Biochemist: The target is the Proteinase inhibitor I42 chagasin domain-containing protein from a Verrucomicrobiota bacterium, and the binder is a 76-residue minibinder.

Target: MDCADPSRRLSNTCEDVAEYTFGVKDNGALVQVSRGAKVTIELNENPTTGYRWKISSIDEVFLLPEGDAFLSGDPKSPGAGGLRRFFFRAKGAGSTALTLINKRAWQSDDQAVGAFKLAIRILE

Starting design: SEKLKKAIREELKRYFKDFKPAFRELFKKYKSEKAFRKYLFKELKNYVNNLLEEPLEEFNEVIKEVVEEIIEKLKQ

Co-folded model of the target and the binder:
Amino acid sequence: MDCADPSRRLSNTCEDVAEYTFGVKDNGALVQVSRGAKVTIELNENPTTGYRWKISSIDEVFLLPEGDAFLSGDPKSPGAGGLRRFFFRAKGAGSTALTLINKRAWQSDDQAVGAFKLAIRILE
Amino acid sequence: SEKLKKAIREELKRYFKDFKPAFRELFKKYKSEKAFRKYLFKELKNYVNNLLEEPLEEFNEVIKEVVEEIIEKLKQ
Repeated sequence: MDCADPSRRLSNTCEDVAEYTFGVKDNGALVQVSRGAKVTIELNENPTTGYRWKISSIDEVFLLPEGDAFLSGDPKSPGAGGLRRFFFRAKGAGSTALTLINKRAWQSDDQAVGAFKLAIRILE
Repeated sequence: SEKLKKAIREELKRYFKDFKPAFRELFKKYKSEKAFRKYLFKELKNYVNNLLEEPLEEFNEVIKEVVEEIIEKLKQ
């Protein structure tokens, strides 16, 4: 991509950071990402039930959490189900694991109704 | 309990955050702030009753507080 030529800017980056998105199909997988990459985890959620995804296990030497957002399946109506997106930065090279669980905030972790686990190898 | 009230307050704030675009559009459509406040209280009350699986009046003050916070955010 040529950053010096505005007519050729079809994306917003000249020195793109690699971006990866994982979802329910990747549960239990081992994946590889580049160091410095943006990593997004997308999981189905209906917030009206009170069940929400949360990070259960993370090593911040390797993965830096950068927040979450909800993408509603119906943006005109409160209460529609949709996708919860969690954002991370692959910070340190090496092998790590990430676990999220689906639970109500006031209940203990052993009452979670779902889990998402991902083993991640962060390449130099 | 006070622990549960704190958790419900946080769930109400997350509910608003998750559906903020929808609430903003509804806020624009209501004829007055008073009418929207009445709608929003009913909407959040129904949400809390669903979470707790019974209609409880114990949380009405928590709901009213969150309604006012939401209205102030939507006026910005």

How does it sit?

Structural biologist: Its first helix runs from target W106 past R52 to the loop around P78. Binder E11 and D18 form salt bridges with target arginines, while binder Y15 and F19 lie against the P47–T48 turn and that loop. The second helix meets target P47, T48 and W106. All structures here are modeled, so every effect on binding is a prediction, not a measurement.

Biochemist: The first round makes E25Y and Y47L. What happens?

Structural biologist: Predicted affinity is much higher, and this becomes the running best. Binder position 25, previously without a steady contact, now rests against target K76, whose long side chain can suit a ring. Binder L47 still touches target T48 but loses tyrosine's hydrogen bond to the P47 backbone. Nearby, binder I8 gains target W106 and binder Y15 gains P47. Neither change can take the credit alone.

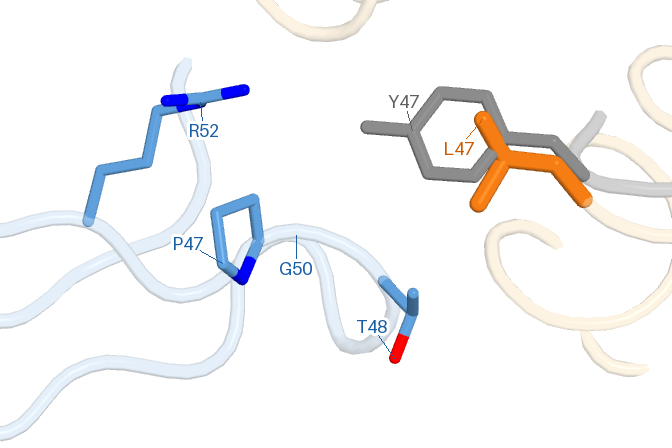
Y47L near target P47, T48, G50 and R52, with the old side chain gray, the new one orange and target residues blue. These views use one predicted model apiece and draw its polar contacts as dashes; only those that persist from model to model count as bonds in the text.

Biochemist: What about R14Y with F23V?

Structural biologist: They are predicted to weaken binding greatly, so both are dropped. Binder Y14 still lies against target R52 and removes a like-charge pairing, but gives up arginine's salt bridge with target D68. The smaller binder V23 loses its hold on target P78. Either loss could matter.

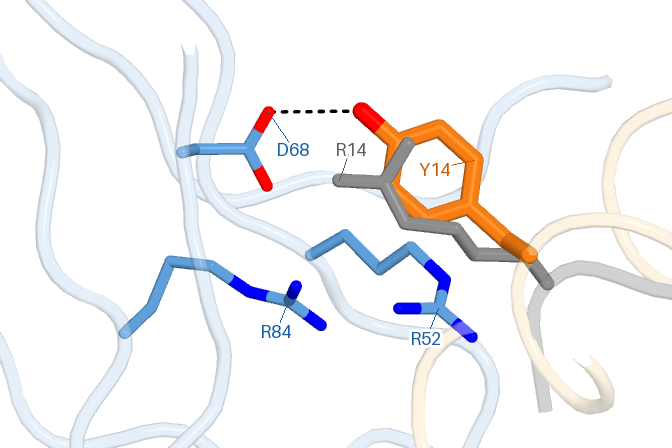
R14Y beside target R52, D68 and R84.

Biochemist: And E11L with E53D?

Structural biologist: The calculation strongly disfavors the pair, and the running best stands. Binder E11 had a salt bridge with target R52, and binder E53 one with target R104. Leucine has no charge and aspartate has less reach, so both bridges may suffer, but the variant cannot be placed reliably enough to tell.

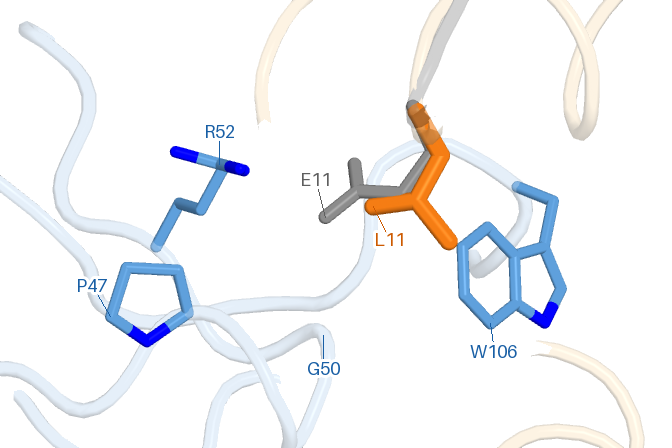
E11L, laid onto the earlier design's pose, near target P47, G50, R52 and W106.

Biochemist: Next come D18F and E43K.

Structural biologist: These are predicted to destabilize the complex severely and are discarded. Binder D18 paired with target R52 and R84, which phenylalanine cannot do, while binder E43 only grazed target P78. Losing the acid between the arginines is a plausible cause, though the new binding arrangement is uncertain.

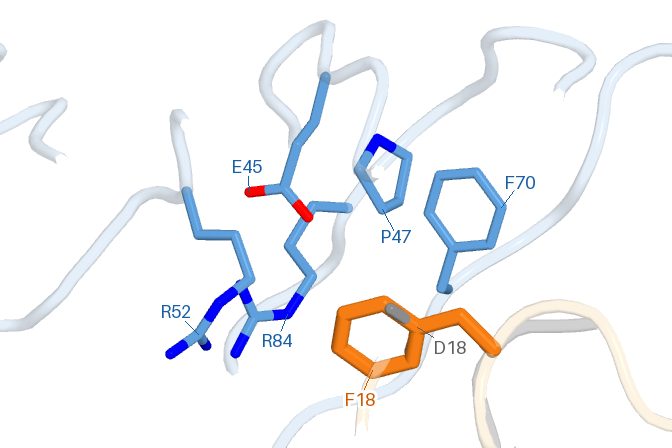
D18F among target E45, P47, R52, F70 and R84.

Biochemist: How do E11Y and A22N fare?

Structural biologist: Predicted affinity is far lower, so neither stays. Binder Y11 hydrogen-bonds to the target P47 backbone and touches G50, R52 and W106, but the salt bridge is gone. Binder N22 hydrogen-bonds to the backbone of target D74, P75 and S77, where alanine had a backbone link to P75. The added bonds apparently fail to compensate for the lost charge or the extra bulk.

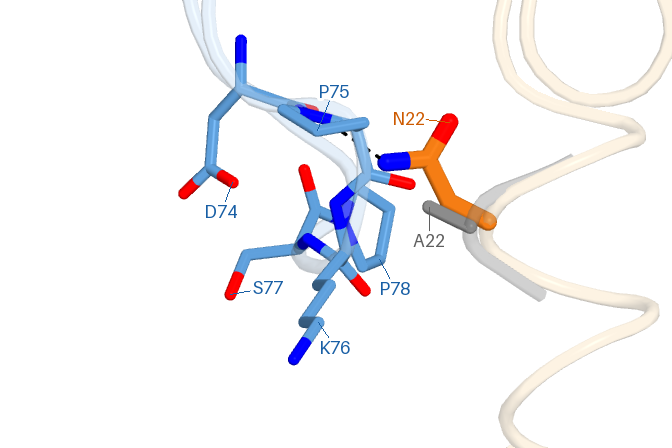
A22N against target D74, P75, K76, S77 and P78.

Biochemist: And E11Q with A22D at those positions?

Structural biologist: They too are heavily disfavored by the calculation and set aside. No dependable model of the complex emerges. Glutamine keeps binder E11's shape without its charge for target R52, and aspartate puts a charge where binder A22 nestled against the target loop. Either could be costly.

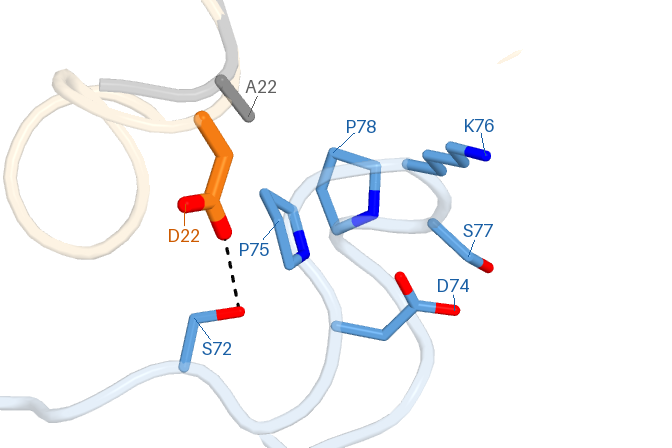
A22D beside target S72, D74, P75, K76, S77 and P78.

Biochemist: What do Y15R and F23L do?

Structural biologist: Binding is predicted to weaken sharply, leaving the running best unchanged. Binder Y15 covered target P47 and T48 and hydrogen-bonded to the G79 backbone, while binder F23 leaned on target P78. Rings often suit proline surfaces, and both are removed, but with the variant's position unresolved that explanation is tentative.

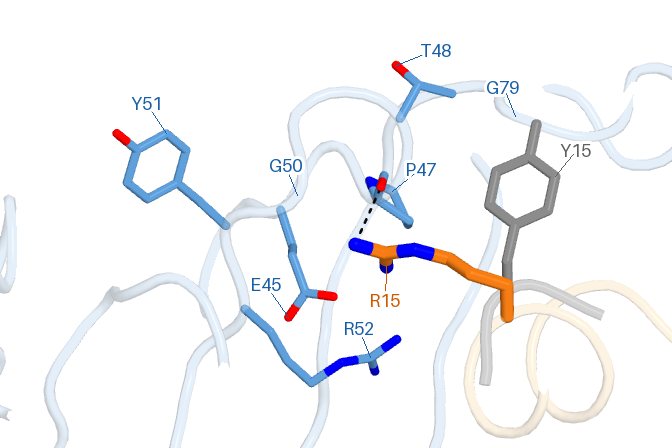
Y15R near target E45, P47, T48, G50, Y51, R52 and G79.

Biochemist: Now F19Y and L51M.

Structural biologist: The calculation favors them, giving a new running best. Binder Y19 keeps phenylalanine's seat among target P47, F70, S72 and P78 through A80, and adds a hydrogen bond to the A80 backbone. Binder M51 stays on target W106, trades T49 for G50 and makes a backbone hydrogen bond to R104. Adding a polar anchor without losing the ring's packing may help, but the changes are not separated.

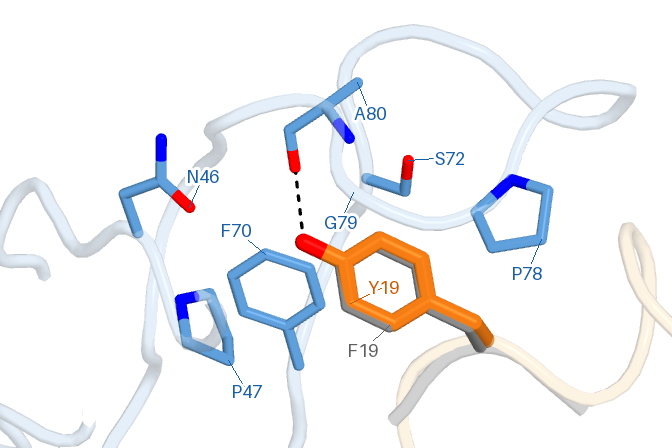
F19Y among target N46, P47, F70, S72, P78, G79 and A80.

Biochemist: What follows from E11G and Y15F?

Structural biologist: Lower predicted affinity, so both are left behind. Glycine loses binder E11's contacts with target R52 and W106, and generally makes helices less stable. Binder F15 still covers target P47, T48 and P78, but lacks the hydroxyl that bonded to the G79 backbone.

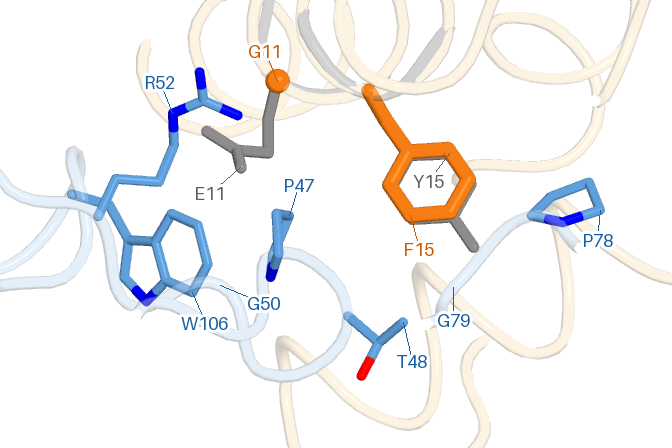
Y15F and E11G near target P47, T48, G50, R52, P78, G79 and W106.

Biochemist: How about E43Y with M51F?

Structural biologist: This pair is predicted to strengthen binding and joins the running best. Where glutamate hardly reached target P78, binder Y43 rests on it and hydrogen-bonds to its backbone. Binder F51 loses the backbone bond to target R104 but spreads across T48 and T49 as well as G50 and W106. Together the rings probably cover these uncharged surfaces better.

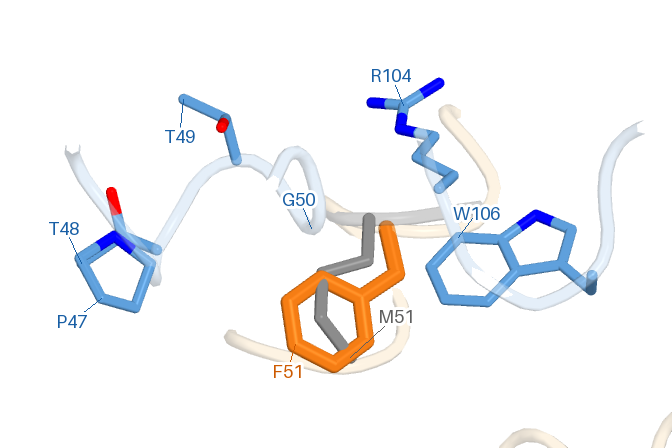
M51F beside target P47, T48, T49, G50, R104 and W106.

Biochemist: And Y25F with L47V?

Structural biologist: Predicted affinity is about the same, so the running best is retained. Binder F25 lies on target K76 as tyrosine did, while the shorter binder V47 slips out of steady contact with target T48. Neither the hydroxyl nor that contact seems essential.

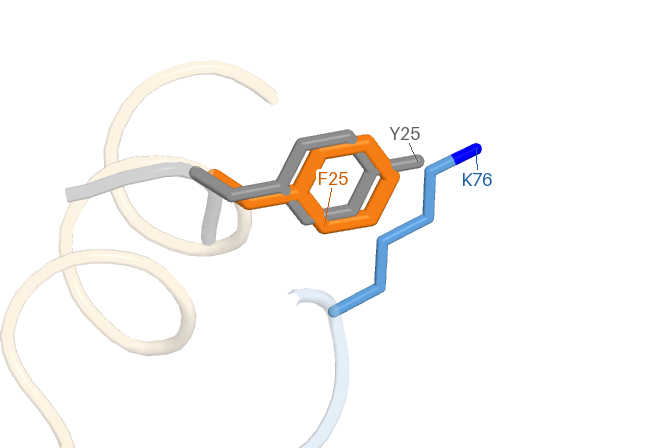
Y25F beside target K76.

Biochemist: The next round brings R14I and L47M.

Structural biologist: They are predicted to destabilize the complex and are not kept. Binder I14 still touches target R52, and binder M47 still touches T48. Elsewhere, binder D18 loses its salt bridge with target R52, and binder Y19 loses S72 and G79 while gaining T48. The cost may therefore be indirect.

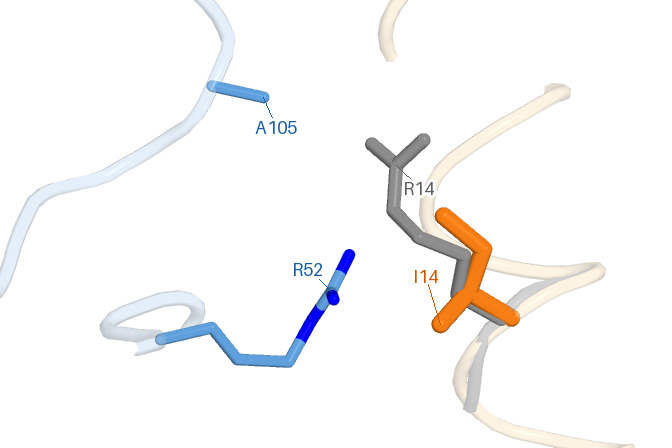
R14I near target R52 and A105.

Biochemist: What about L26V and F51Y?

Structural biologist: The calculation finds little difference, and neither is adopted. Binder V26 only brushes target P78, where leucine sat firmly. Binder Y51 keeps phenylalanine's packing and adds hydrogen bonds involving the target P47 backbone and R104. The effects may cancel, or both may be small.

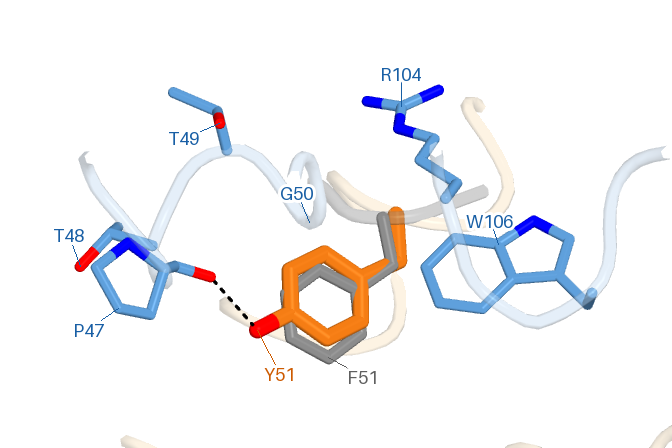
F51Y beside target P47, T48, T49, G50, R104 and W106.

Biochemist: And Y25R with F51L?

Structural biologist: Predicted binding is essentially unchanged, so the running best stays. Binder R25 lies along target K76 despite their like charges. Binder L51 holds target T49 and W106 but releases T48 and G50. Some hydrogen bonds disappear elsewhere, while binder Y15 gains one to target T48. Both positions appear to have some latitude.

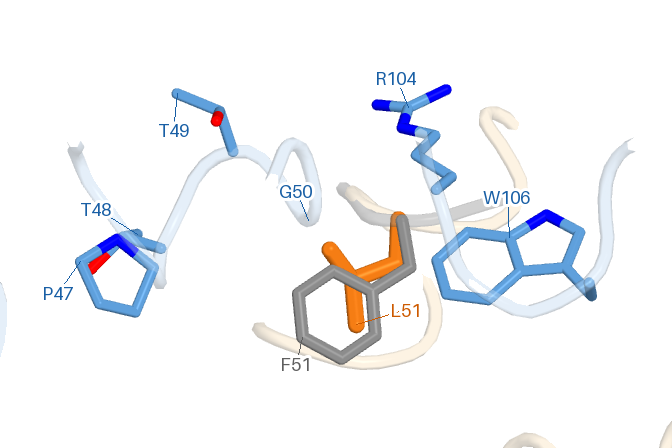
F51L beside target P47, T48, T49, G50, R104 and W106.

Biochemist: How do D18E and A22E turn out?

Structural biologist: The calculation disfavors them, and they are dropped. Binder E18 preserves the salt bridges with target R52 and R84. Binder E22 still contacts the loop but loses alanine's backbone hydrogen bond to target P75. Crowding there would fit the other variants at 22, though the longer acid at 18 could also contribute.

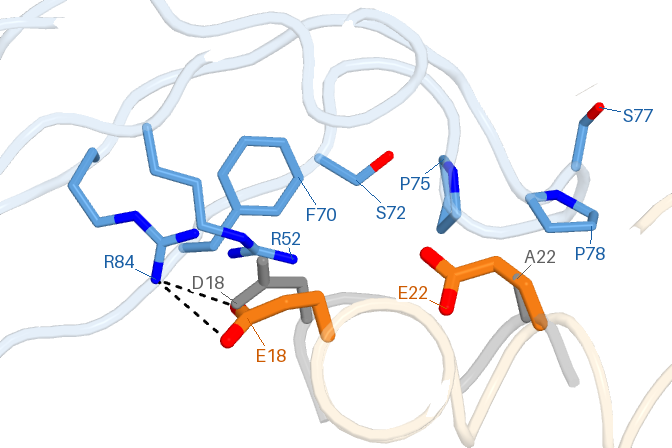
A22E and D18E near target R52, F70, S72, P75, S77, P78 and R84.

Biochemist: What about Y25F with F51A?

Structural biologist: Predicted affinity is lower, and the pair is rejected. Binder F25 keeps its contact with target K76. Binder A51 still touches target W106 and gains a backbone bond to R104, but leaves T48, T49 and G50. Binder Y43 and N50 also lose hydrogen bonds. Since Y25F was tolerated alongside L47V, the small alanine is the likelier cause.

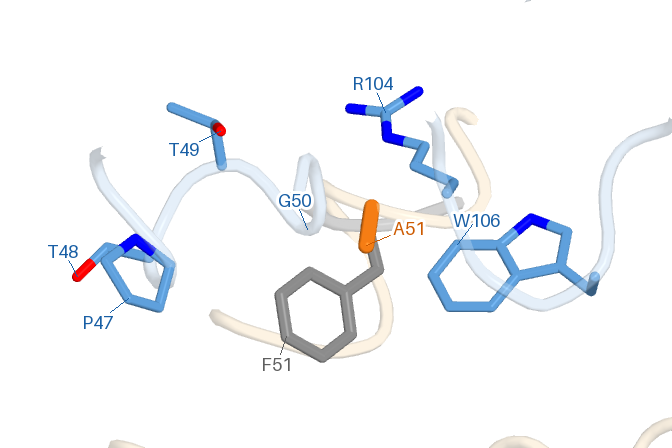
F51A beside target P47, T48, T49, G50, R104 and W106.

Biochemist: Which design comes out best overall?

Structural biologist: The one carrying F19Y, E25Y, E43Y, Y47L and L51F. Its predicted affinity is far higher than the start's, and its interface is modeled with confidence.

Final design: SEKLKKAIREELKRYFKDYKPAFRYLFKKYKSEKAFRKYLFKYLKNLVNNFLEEPLEEFNEVIKEVVEEIIEKLKQ

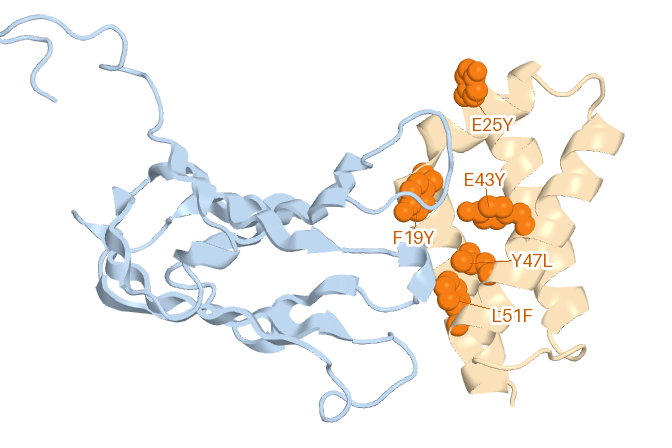
The whole final complex, with the target pale blue, the binder pale orange and side chains that differ from the start as orange spheres.

Biochemist: So what does this target want from a binder?

Structural biologist: The predictions favor acids at binder 11 and 18, facing target R52 and R84, and a small alanine at binder 22 against the loop. They favor aromatic cover around target P47 and P78, from binder Y15, Y19, F23 and Y43, with hydroxyls at 19 and 43 reaching backbone. Binder 51 suits a sizable side chain against target W106, whether phenylalanine, tyrosine or leucine, while 25, 26 and 47 seem more forgiving.

Changes came in pairs, so individual preferences remain inferences. The calculations argue against removing those acids, enlarging binder 22, replacing binder R14 with an uncharged residue, altering the rings at 15 and 23, or shrinking 51 to alanine.